The target was a PfkB family carbohydrate kinase from Legionella.

Target sequence: MTKIICLGGITVDRKLTPTHQLQLGTSNPVAALSTFGGVAHNVAKNLALLTNNIQLCSVVGDDPEGIDIQKHLKSLGIAIKNILTIPQQKTAHYDVLLDHEGELYIALADMEILSIYLFRNLLNPGKNGLMGILYFWIPIYQSLLLSMP

Starting antibody Fv, numbered sequentially along each chain: VH: EVQLQESGPSLVKPSQTLSLTCSVTGDSVTSSYWSWIRKFPGNKLEYMGYIEQDGDPYYHPSLKSRISITRDTSKNQHYLQLSSVTTEDTATYYCANLHQGYWGEGTLVTVSA VL: DIVLTQSPATLSVTPGDSVSLSCRASQSSSSIFHWYQQKSHESPRLLIKYDSIRASGIPSRFSGSGSGTDFTLSINSVETEDFGMYFCQQFYSDLYTFGGGTKLEIK

Backbone model:
Amino acid sequence: MTKIICLGGITVDRKLTPTHQLQLGTSNPVAALSTFGGVAHNVAKNLALLTNNIQLCSVVGDDPEGIDIQKHLKSLGIAIKNILTIPQQKTAHYDVLLDHEGELYIALADMEILSIYLFRNLLNPGKNGLMGILYFWIPIYQSLLLSMP
Amino acid sequence: EVQLQESGPSLVKPSQTLSLTCSVTGDSVTSSYWSWIRKFPGNKLEYMGYIEQDGDPYYHPSLKSRISITRDTSKNQHYLQLSSVTTEDTATYYCANLHQGYWGEGTLVTVSA
Amino acid sequence: DIVLTQSPATLSVTPGDSVSLSCRASQSSSSIFHWYQQKSHESPRLLIKYDSIRASGIPSRFSGSGSGTDFTLSINSVETEDFGMYFCQQFYSDLYTFGGGTKLEIK
């Protein structure tokens, strides 16, 4: 059985859809939809529909979202032994606010935890280095790492 | 093709430990989550627990004091032990991979004096 | 803890009828929802995975739908081979839960 390892980010994605035209400087009622996202996660999820022996290597915070992500991955049959839980960090999340016409108004990202993952992955390669393993390296917000002070 | 086969005794006396083996072929016991489920008379299914890819088990809270799930990766097998059985533990026991829908044939275990 | 309530408990039909089997979860939860068929003296057979995806080799007359707490298995034009038990299954918070089952039987 071929082992497939997906490397990259997993996020909590929230889509916020207002019922009325957005008004700056005040509260705007929205309908919120939360899903799990991230390109590496999406690849792993789609592969898990077809086969066993899928692993995701990523990071989560020690928050409720990080716990929920791990339970979600288990429910898909995805191995989580290389999901690192980073103390005192928030799980990556991505909020998308739409306008009343359904077009993207603004996206807000908190992806700092993924910078930690990229750094550690460069320094501590490969518990995942088994013969016959397929790796999917998926770029994660490298510009966030470079723009940090 | 993934195949699962349960084996073990068909009759167990009350207060003893029920021990079953699941043999997996066509896949590795370390590649996924492997579960035990039982079906009582009257067609009620009860989930019992699973073992993860790294060997950590999870047990249904109602069974946690009596259940153990372990594995042997060299034999590609995982095991169910249920202690202190009573006649209410009489059921058909299955091993399964619930994510891909692979089930063993099941083995009837009767608990009787 | 999650309770899955299946209805009806028994459904008596004639081959060719179209039917819907209901499963209701006690809590709104994830998208991981499976349907199984179990015929007499056989192991459960996965029909629908992840709410609406037919498992390999499952005829197109079977379809799954629903979200949140309400899920439905539809069988379009029941065939004689379809009689048996049907179970829904959910995974939530490290707990797999099965419904009590619906028996599909010939009228």
């Amino acid at each position: 059985m071929t082992k497939i390892i997906c490397l990259g980010g997993i996020t909590v994605d929230r889509k916020l859809t207002p019922t009325h035209q957005l008004q700056l400087g005040t509260s705007n009622p929205v309908a919120a939809l939360s899903t799990f996202g991230g390109v590496a996660h999406n690849v792993a999820k789609n592969l898990a529909l077809l086969t066993n022996n899928i692993q995701l290597c990523s990071v989560v915070g020690d928050d409720p979202e990080g716990i929920d992500i791990q339970k979600h991955l288990k429910s898909l049959g995805i191995a989580i032994k290389n999901i690192l839980t980073i103390p005192q960090q928030k799980t990556a999340h991505y909020d998308v606010l739409l306008d009343h016409e359904g077009e993207l108004y603004i996206a807000l990202a908190d992806m700092e935890i993924l910078s930690i993952y990229l750094f550690r992955n460069l320094l501590n390669p490969g518990k995942n280095g088994l013969m016959g393993i397929l790796y999917f390296w998926i770029p994660i917000y490298q510009s966030l790492l470079l723009s940090m002070p | 093709e993934v195949q699962l086969q349960e084996s073990g005794p068909s009759l167990v006396k009350p207060s003893q430990t029920l021990s079953l083996t699941c043999s997996v072929t066509g896949d590795s016991v370390t590649s996924s989550y492997w579960s035990w489920i039982r079906k009582f008379p009257g067609n009620k299914l009860e989930y019992m627990g699973y073992i993860e890819q790294d060997g950590d088990p999870y047990y249904h809270p109602s069974l946690k004091s009596r259940i153990s799930i372990t594995r042997d990766t060299s034999k590609n097998q995982h095991y169910l032990q249920l202690s202190s059985v009573t006649t209410e533990d009489t059921a058909t026991y299955y091993c399964a991979n619930l994510h891909q829908g692979y089930w063993g044939e099941g083995t009837l275990v009767t608990v009787s004096a | 803890d999650i309770v899955l309530t299946q209805s009806p408990a028994t459904l008596s039909v004639t081959p060719g009828d179209s039917v819907s089997l209901s499963c209701r979860a006690s809590q709104s939860s994830s998208s991981i929802f499976h349907w199984y068929q179990q015929k007499s003296h056989e192991s459960p057979r996965l029909l629908i995975k992840y709410d609406s995806i037919r498992a390999s080799g499952i005829p197109s007359r079977f379809s799954g739908s629903g979200s949140g707490t309400d899920f439905t298995l539809s069988i379009n034009s029941v065939e004689t081979e379809d009689f048996g038990m049907y179970f829904c299954q959910q995974f939530y918070s490290d707990l797999y839960t099965f419904g009590g089952g619906t028996k599909l039987e010939i009228k």

All structures and outcomes described here were computed from models of the binding interface, not measured.

## Step 1: Light-chain Ile53

Light-chain p.Ile53Thr was predicted to be harmless but no help, so the starting design remained the baseline. The isoleucine had rested against target Leu49, whereas the smaller, more polar threonine made no lasting contact. This hydrophobic contact appeared to contribute little.

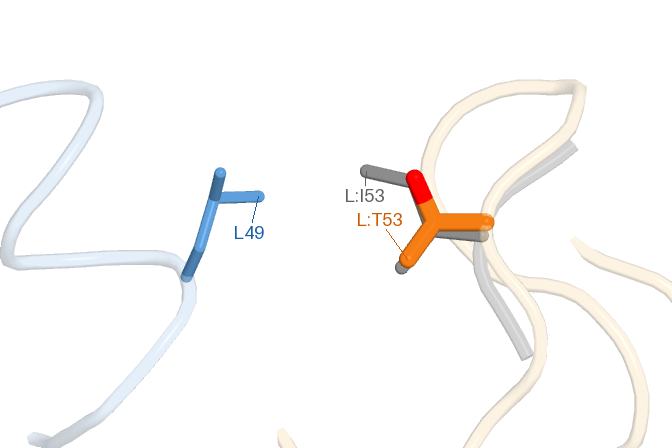
Light-chain p.Ile53Thr beside target Leu49, with the old side chain in gray, the new one in orange and the target in blue. Here and below, any dashes link polar atoms that lie close in one sampled model; the discussion ignores those that don't recur across predictions.

## Step 2: Heavy-chain Ser32 and Glu52

Heavy-chain p.Ser32Tyr/p.Glu52Ile was predicted to diminish binding greatly and was discarded. Ser32 had packed against and hydrogen-bonded to target Asn52, while Glu52 had grazed target Lys74. The variant could not be placed reliably. Tyrosine may have crowded a tight site, or isoleucine may have removed a useful charge attraction.

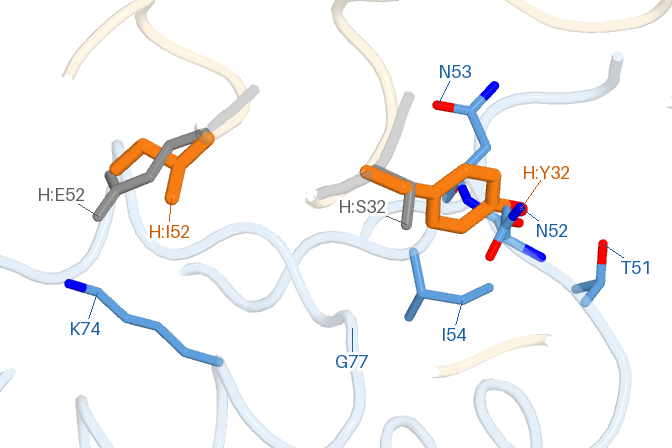
Heavy-chain p.Ser32Tyr/p.Glu52Ile, overlaid on the baseline pose, with target Asn52, Asn53 and Lys74.

## Step 3: CDR-H2 and CDR-L3

Heavy-chain p.Tyr50Val / light-chain p.Ser93Leu/p.Asp94Val was predicted to be very harmful and was dropped. Light-chain Ser93 had hydrogen-bonded to target Lys71, and its neighbor Asp94 had formed a salt bridge with target Lys74, which heavy-chain Tyr50 brushed. No dependable pose emerged, plausibly because aliphatic side chains offered these lysines no polar partners.

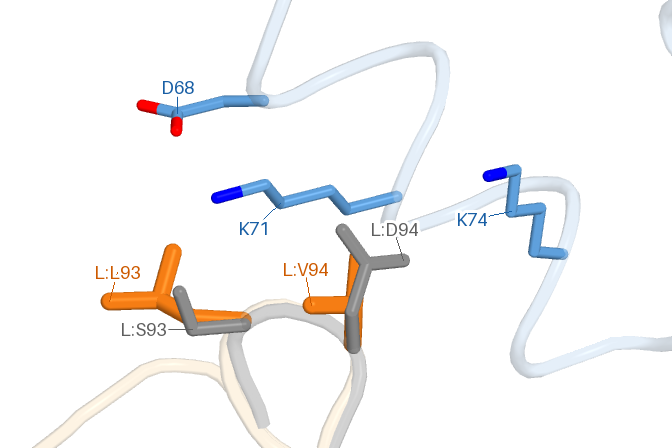
Light-chain p.Ser93Leu/p.Asp94Val, overlaid on the baseline pose, with target Asp68, Lys71 and Lys74.

## Step 4: Two tyrosines

Heavy-chain p.Tyr33Arg / light-chain p.Tyr50Phe was predicted to diminish binding and was not kept. Heavy-chain Tyr33 had lain against target Lys74 and Gly77 and hydrogen-bonded to the Ile78 backbone. Light-chain Tyr50 had covered target Leu49 and Leu76. The new pose was uncertain, but putting a positive charge near lysine seemed more disruptive than removing a hydroxyl.

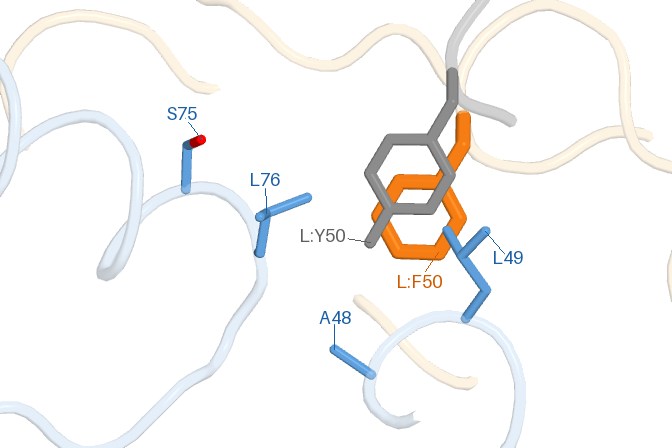
Light-chain p.Tyr50Phe with target Leu49, Ser75 and Leu76.

## Step 5: Heavy-chain Tyr33

On its own, heavy-chain p.Tyr33Val was predicted to be very harmful and was rejected. The model found no convincing placement. Short, branched valine could probably replace neither the ring's packing on target Lys74 and Gly77 nor the hydrogen bond to target Ile78.

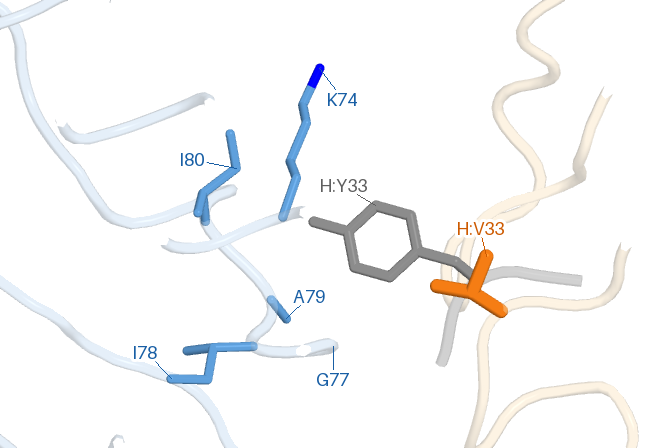
Heavy-chain p.Tyr33Val with target Lys74, Gly77 and Ile78.

## Step 6: CDR-H1, CDR-H3 and CDR-L3

Heavy-chain p.Tyr33Leu/p.Asn97Ser / light-chain p.Ser93Glu was predicted to be harmful, leaving the baseline unchanged. Besides Tyr33, it replaced an asparagine that skimmed target Asn52 and a serine that hydrogen-bonded to target Lys71. The pose was unresolved, although the result fitted a preference for tyrosine at heavy-chain position 33.

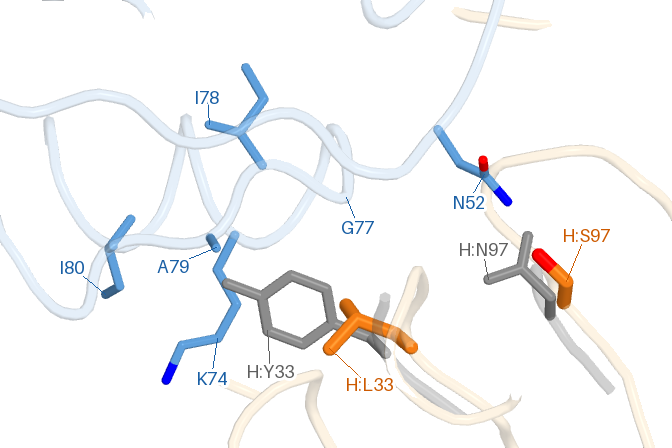
Heavy-chain p.Tyr33Leu/p.Asn97Ser with target Asn52, Lys74, Gly77 and Ile78.

## Step 7: Heavy-chain Ser31 and Ser32

Heavy-chain p.Ser31Lys/p.Ser32Ala was predicted to leave binding about the same and was not adopted. Lys31 preserved the packing and backbone-to-backbone hydrogen bond with target Asn53, a bond that needs no particular side chain. Ala32 lost the hydrogen bond to target Asn52 but still packed there, suggesting that small size mattered more than the hydroxyl.

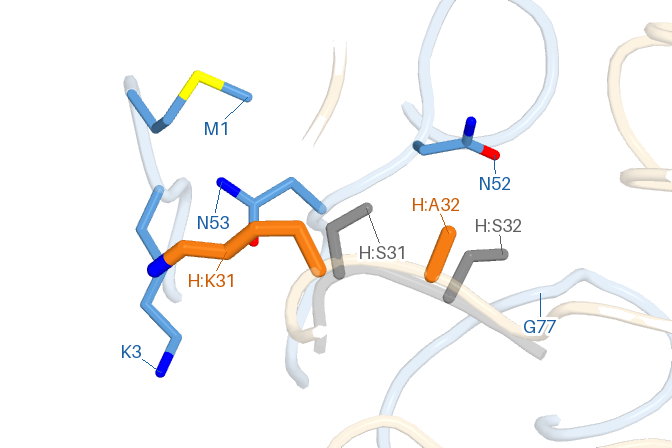
Heavy-chain p.Ser31Lys/p.Ser32Ala with target Asn52 and Asn53.

## Step 8: Light-chain Ile32

Light-chain p.Ile32Ser was predicted to boost binding and entered the baseline. The isoleucine's packing on target Ser75 and Leu76 disappeared, and serine made no stable contact, but heavy-chain Gln100 gained packing against target Asn52. Removing bulk may have let neighboring loops settle more favorably.

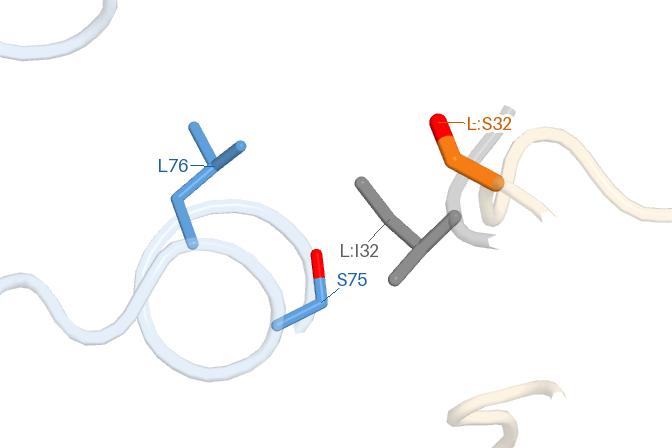
Light-chain p.Ile32Ser with target Ser75 and Leu76.

## Step 9: CDR-H2 and CDR-L2

Heavy-chain p.Glu52Asp/p.Asp54Asn / light-chain p.Ile53Gln was predicted to diminish binding sharply and was set aside. In the baseline, heavy-chain Glu52 and Asp54 formed salt bridges with target Lys74 and Lys81, respectively, and light-chain Ile53 touched target Leu49. Shortening one acid and neutralizing the other may have compromised both bridges, though no reliable pose confirmed this.

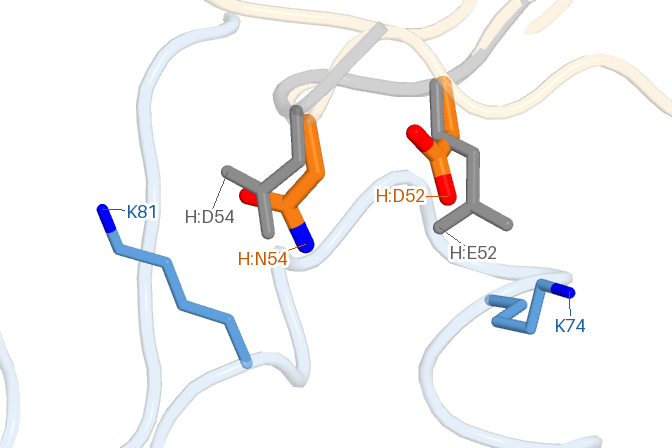
Heavy-chain p.Glu52Asp/p.Asp54Asn, overlaid on the baseline pose, with target Lys74 and Lys81.

## Step 10: CDR-H2, CDR-H3 and CDR-L3

Heavy-chain p.Glu52Asp/p.Gln100Phe / light-chain p.Phe91Leu, predicted to be very harmful, was discarded. Heavy-chain Gln100 had hydrogen-bonded to the backbone of target Ala48 and Thr51, which a phenyl ring cannot do. The acid paired with target Lys74 was also shortened, and the light-chain ring against target Lys74 and Ser75 was removed. With an uncertain pose, these effects could not be separated.

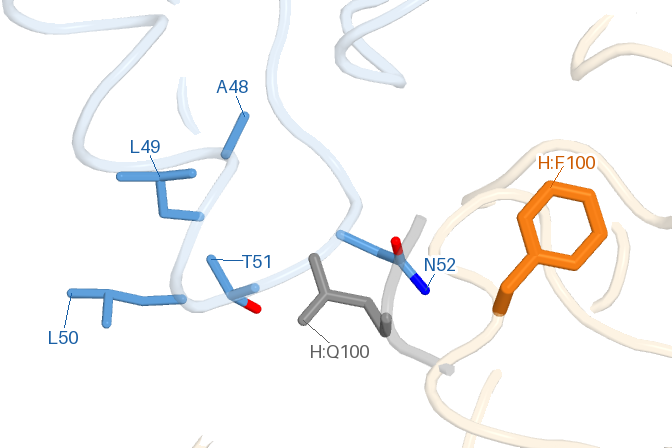
Heavy-chain p.Gln100Phe, overlaid on the baseline pose, with target Ala48, Thr51 and Asn52.

## Step 11: Light-chain Tyr96

Light-chain p.Tyr96Arg was predicted to be helpful and was carried forward. Both residues only grazed target Lys74. Elsewhere, light-chain Ser93 gained packing on target Lys71, while heavy-chain Asp54 lost its packing on target Lys81. These shifts did not clearly explain the gain.

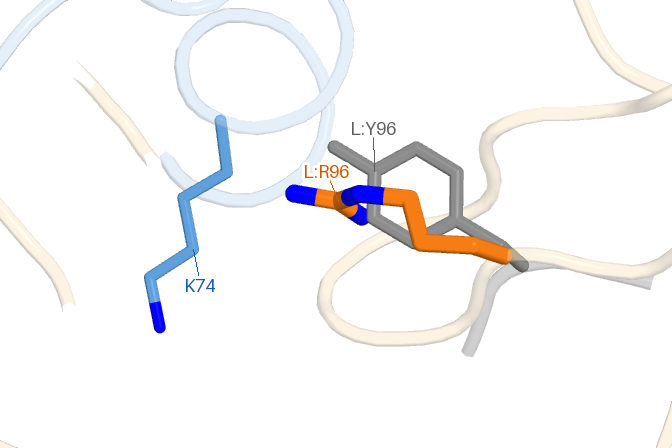
Light-chain p.Tyr96Arg with target Lys74.

## Step 12: Three CDR-H1 positions

Heavy-chain p.Asp27Leu/p.Thr30Ile/p.Ser32Asn was predicted to diminish binding severely and was rejected. Leu27 packed on target Met1 and Asn52 without aspartate's hydrogen bond to the latter, and Ile30 lost a faint contact with target Asn53. Heavy-chain Asn32 merely brushed the surface where serine had bonded, and heavy-chain Gln100 lost its bond to the target Ala48 backbone. Together, the mutations apparently disrupted the polar network around target Asn52.

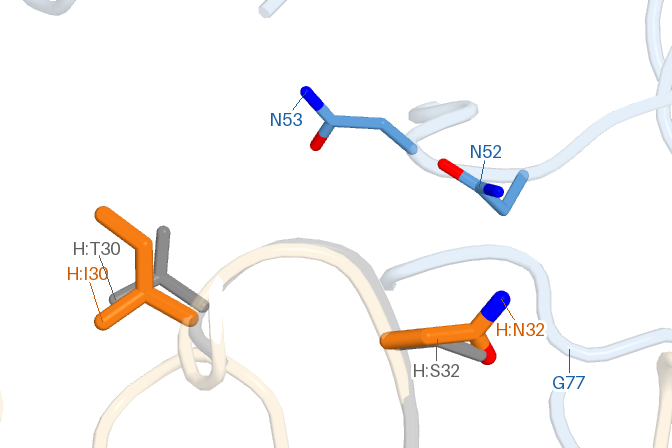
Heavy-chain p.Thr30Ile/p.Ser32Asn with target Asn52, Asn53 and Gly77.

## Step 13: Light-chain Ser31 and Phe91

Light-chain p.Ser31Glu/p.Phe91Leu was predicted to boost binding, and both mutations joined the baseline. Where serine had lacked a steady partner, Glu31 formed a salt bridge with Lys45 on a target helix, while Leu91 retained the packing on target Ser75. Heavy-chain Gln53 and light-chain Tyr50 gained hydrogen bonds to the backbone of target Gly77 and Ser75, respectively, although light-chain Ser93 stopped packing on target Lys71. The new charge pair was a plausible contributor but was not tested alone.

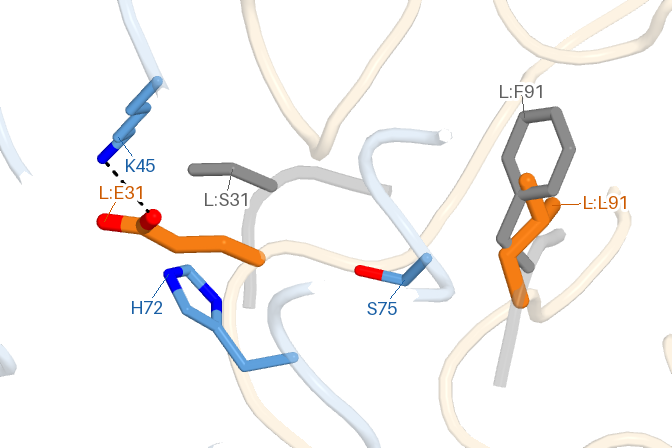
Light-chain p.Ser31Glu/p.Phe91Leu with target Lys45, His72 and Ser75.

## Step 14: Light-chain Ile53 revisited

Light-chain p.Ile53Val was predicted to be neutral and was not retained. Although hydrophobic, the shorter valine lost the contact with target Leu49, again suggesting that it was dispensable.

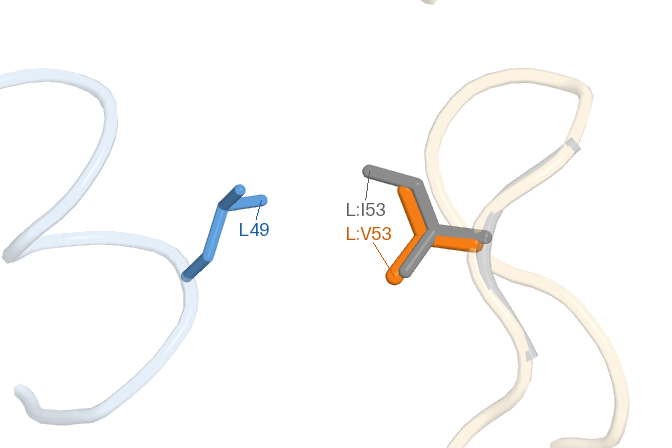
Light-chain p.Ile53Val with target Leu49.

## Step 15: Heavy-chain Thr30

With heavy-chain p.Thr30Arg, predicted binding hardly changed, and the baseline stood. Arginine, like threonine, scarcely reached target Asn53, consistent with a peripheral position that had room for a long, charged side chain.

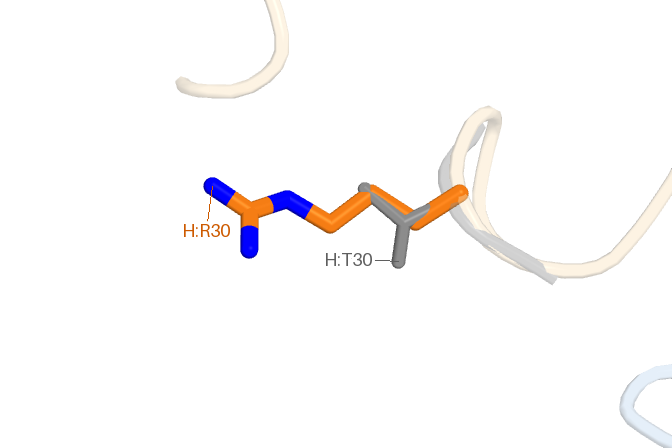
Heavy-chain p.Thr30Arg, with no target residue near enough to be drawn.

## Step 16: Heavy-chain Asp27

Heavy-chain p.Asp27Tyr was predicted to be harmful and was dropped. Tyrosine kept the packing on target Met1 and the hydrogen bond to target Asn52, against which it now also packed. However, heavy-chain Gln100 lost its packing on target Thr51, so the larger ring may have disturbed the fit nearby.

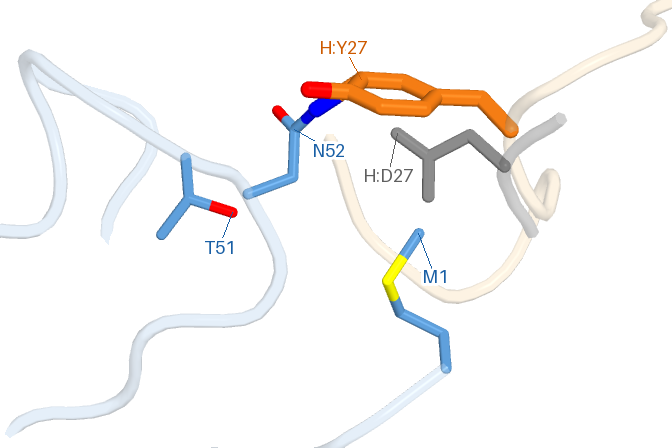
Heavy-chain p.Asp27Tyr with target Met1, Thr51 and Asn52.

## Step 17: The light-chain loops

Light-chain p.Ser29Val/p.Ser52Asn/p.Tyr92Trp was predicted to be helpful and was adopted. Positions 29 and 52 had no persistent target contact before or after. Tyr92 had hydrogen-bonded to target Asp68 and packed on target Lys71, whereas tryptophan spread across both and target His72. Heavy-chain Gln100 gained a hydrogen bond to target Asn52, and light-chain Arg96 gained one to the target Lys74 backbone. The broader ring probably suited this helical surface, though its contribution was not isolated.

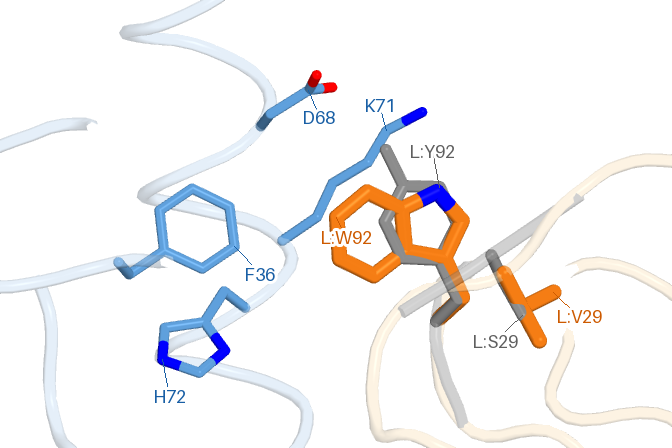
Light-chain p.Ser29Val/p.Tyr92Trp with target Phe36, Asp68, Lys71 and His72.

## What the predictions favored

The best design carried light-chain p.Ser29Val/p.Ser31Glu/p.Ile32Ser/p.Ser52Asn/p.Phe91Leu/p.Tyr92Trp/p.Tyr96Arg with an unchanged heavy chain, and was predicted to bind far better than the starting design.

Its sequence was: VH: EVQLQESGPSLVKPSQTLSLTCSVTGDSVTSSYWSWIRKFPGNKLEYMGYIEQDGDPYYHPSLKSRISITRDTSKNQHYLQLSSVTTEDTATYYCANLHQGYWGEGTLVTVSA VL: DIVLTQSPATLSVTPGDSVSLSCRASQSVSESFHWYQQKSHESPRLLIKYDNIRASGIPSRFSGSGSGTDFTLSINSVETEDFGMYFCQQLWSDLRTFGGGTKLEIK

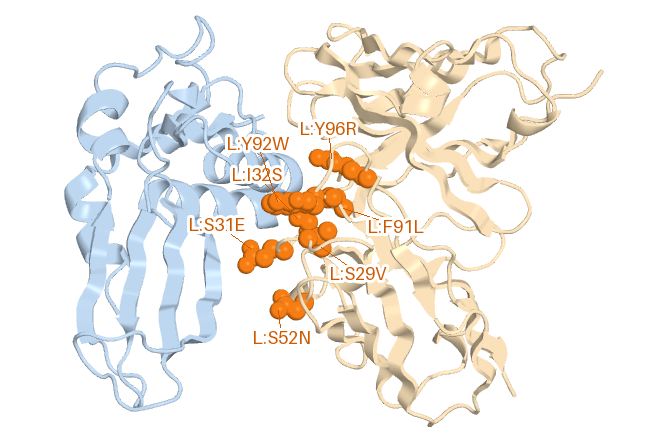
The final complex, with the target in pale blue, the binder in pale orange and the mutated side chains as orange spheres.

On the heavy chain, the predictions favored keeping Tyr33 against target Lys74, Gly77 and Ile78, with His99 bonding to the nearby target backbone. Around target Asn52, they favored aspartate at heavy-chain position 27 and, on evidence from combined mutations, a small residue at 32 and glutamine at 100.

The target's lysines appeared to suit acidic partners: light-chain Glu31 for Lys45, light-chain Asp94 for Lys74 and heavy-chain Asp54 for Lys81. On the light chain, single mutations supported a small serine at 32 and arginine at 96, while a broad tryptophan at 92 belonged to a favorable combination. Light-chain position 53 and heavy-chain positions 30 and 31 tolerated some variation.

The predictions argued against replacing heavy-chain Tyr33, adding bulk around target Asn52, or combining mutations that shortened or neutralized the acids facing the target's lysines.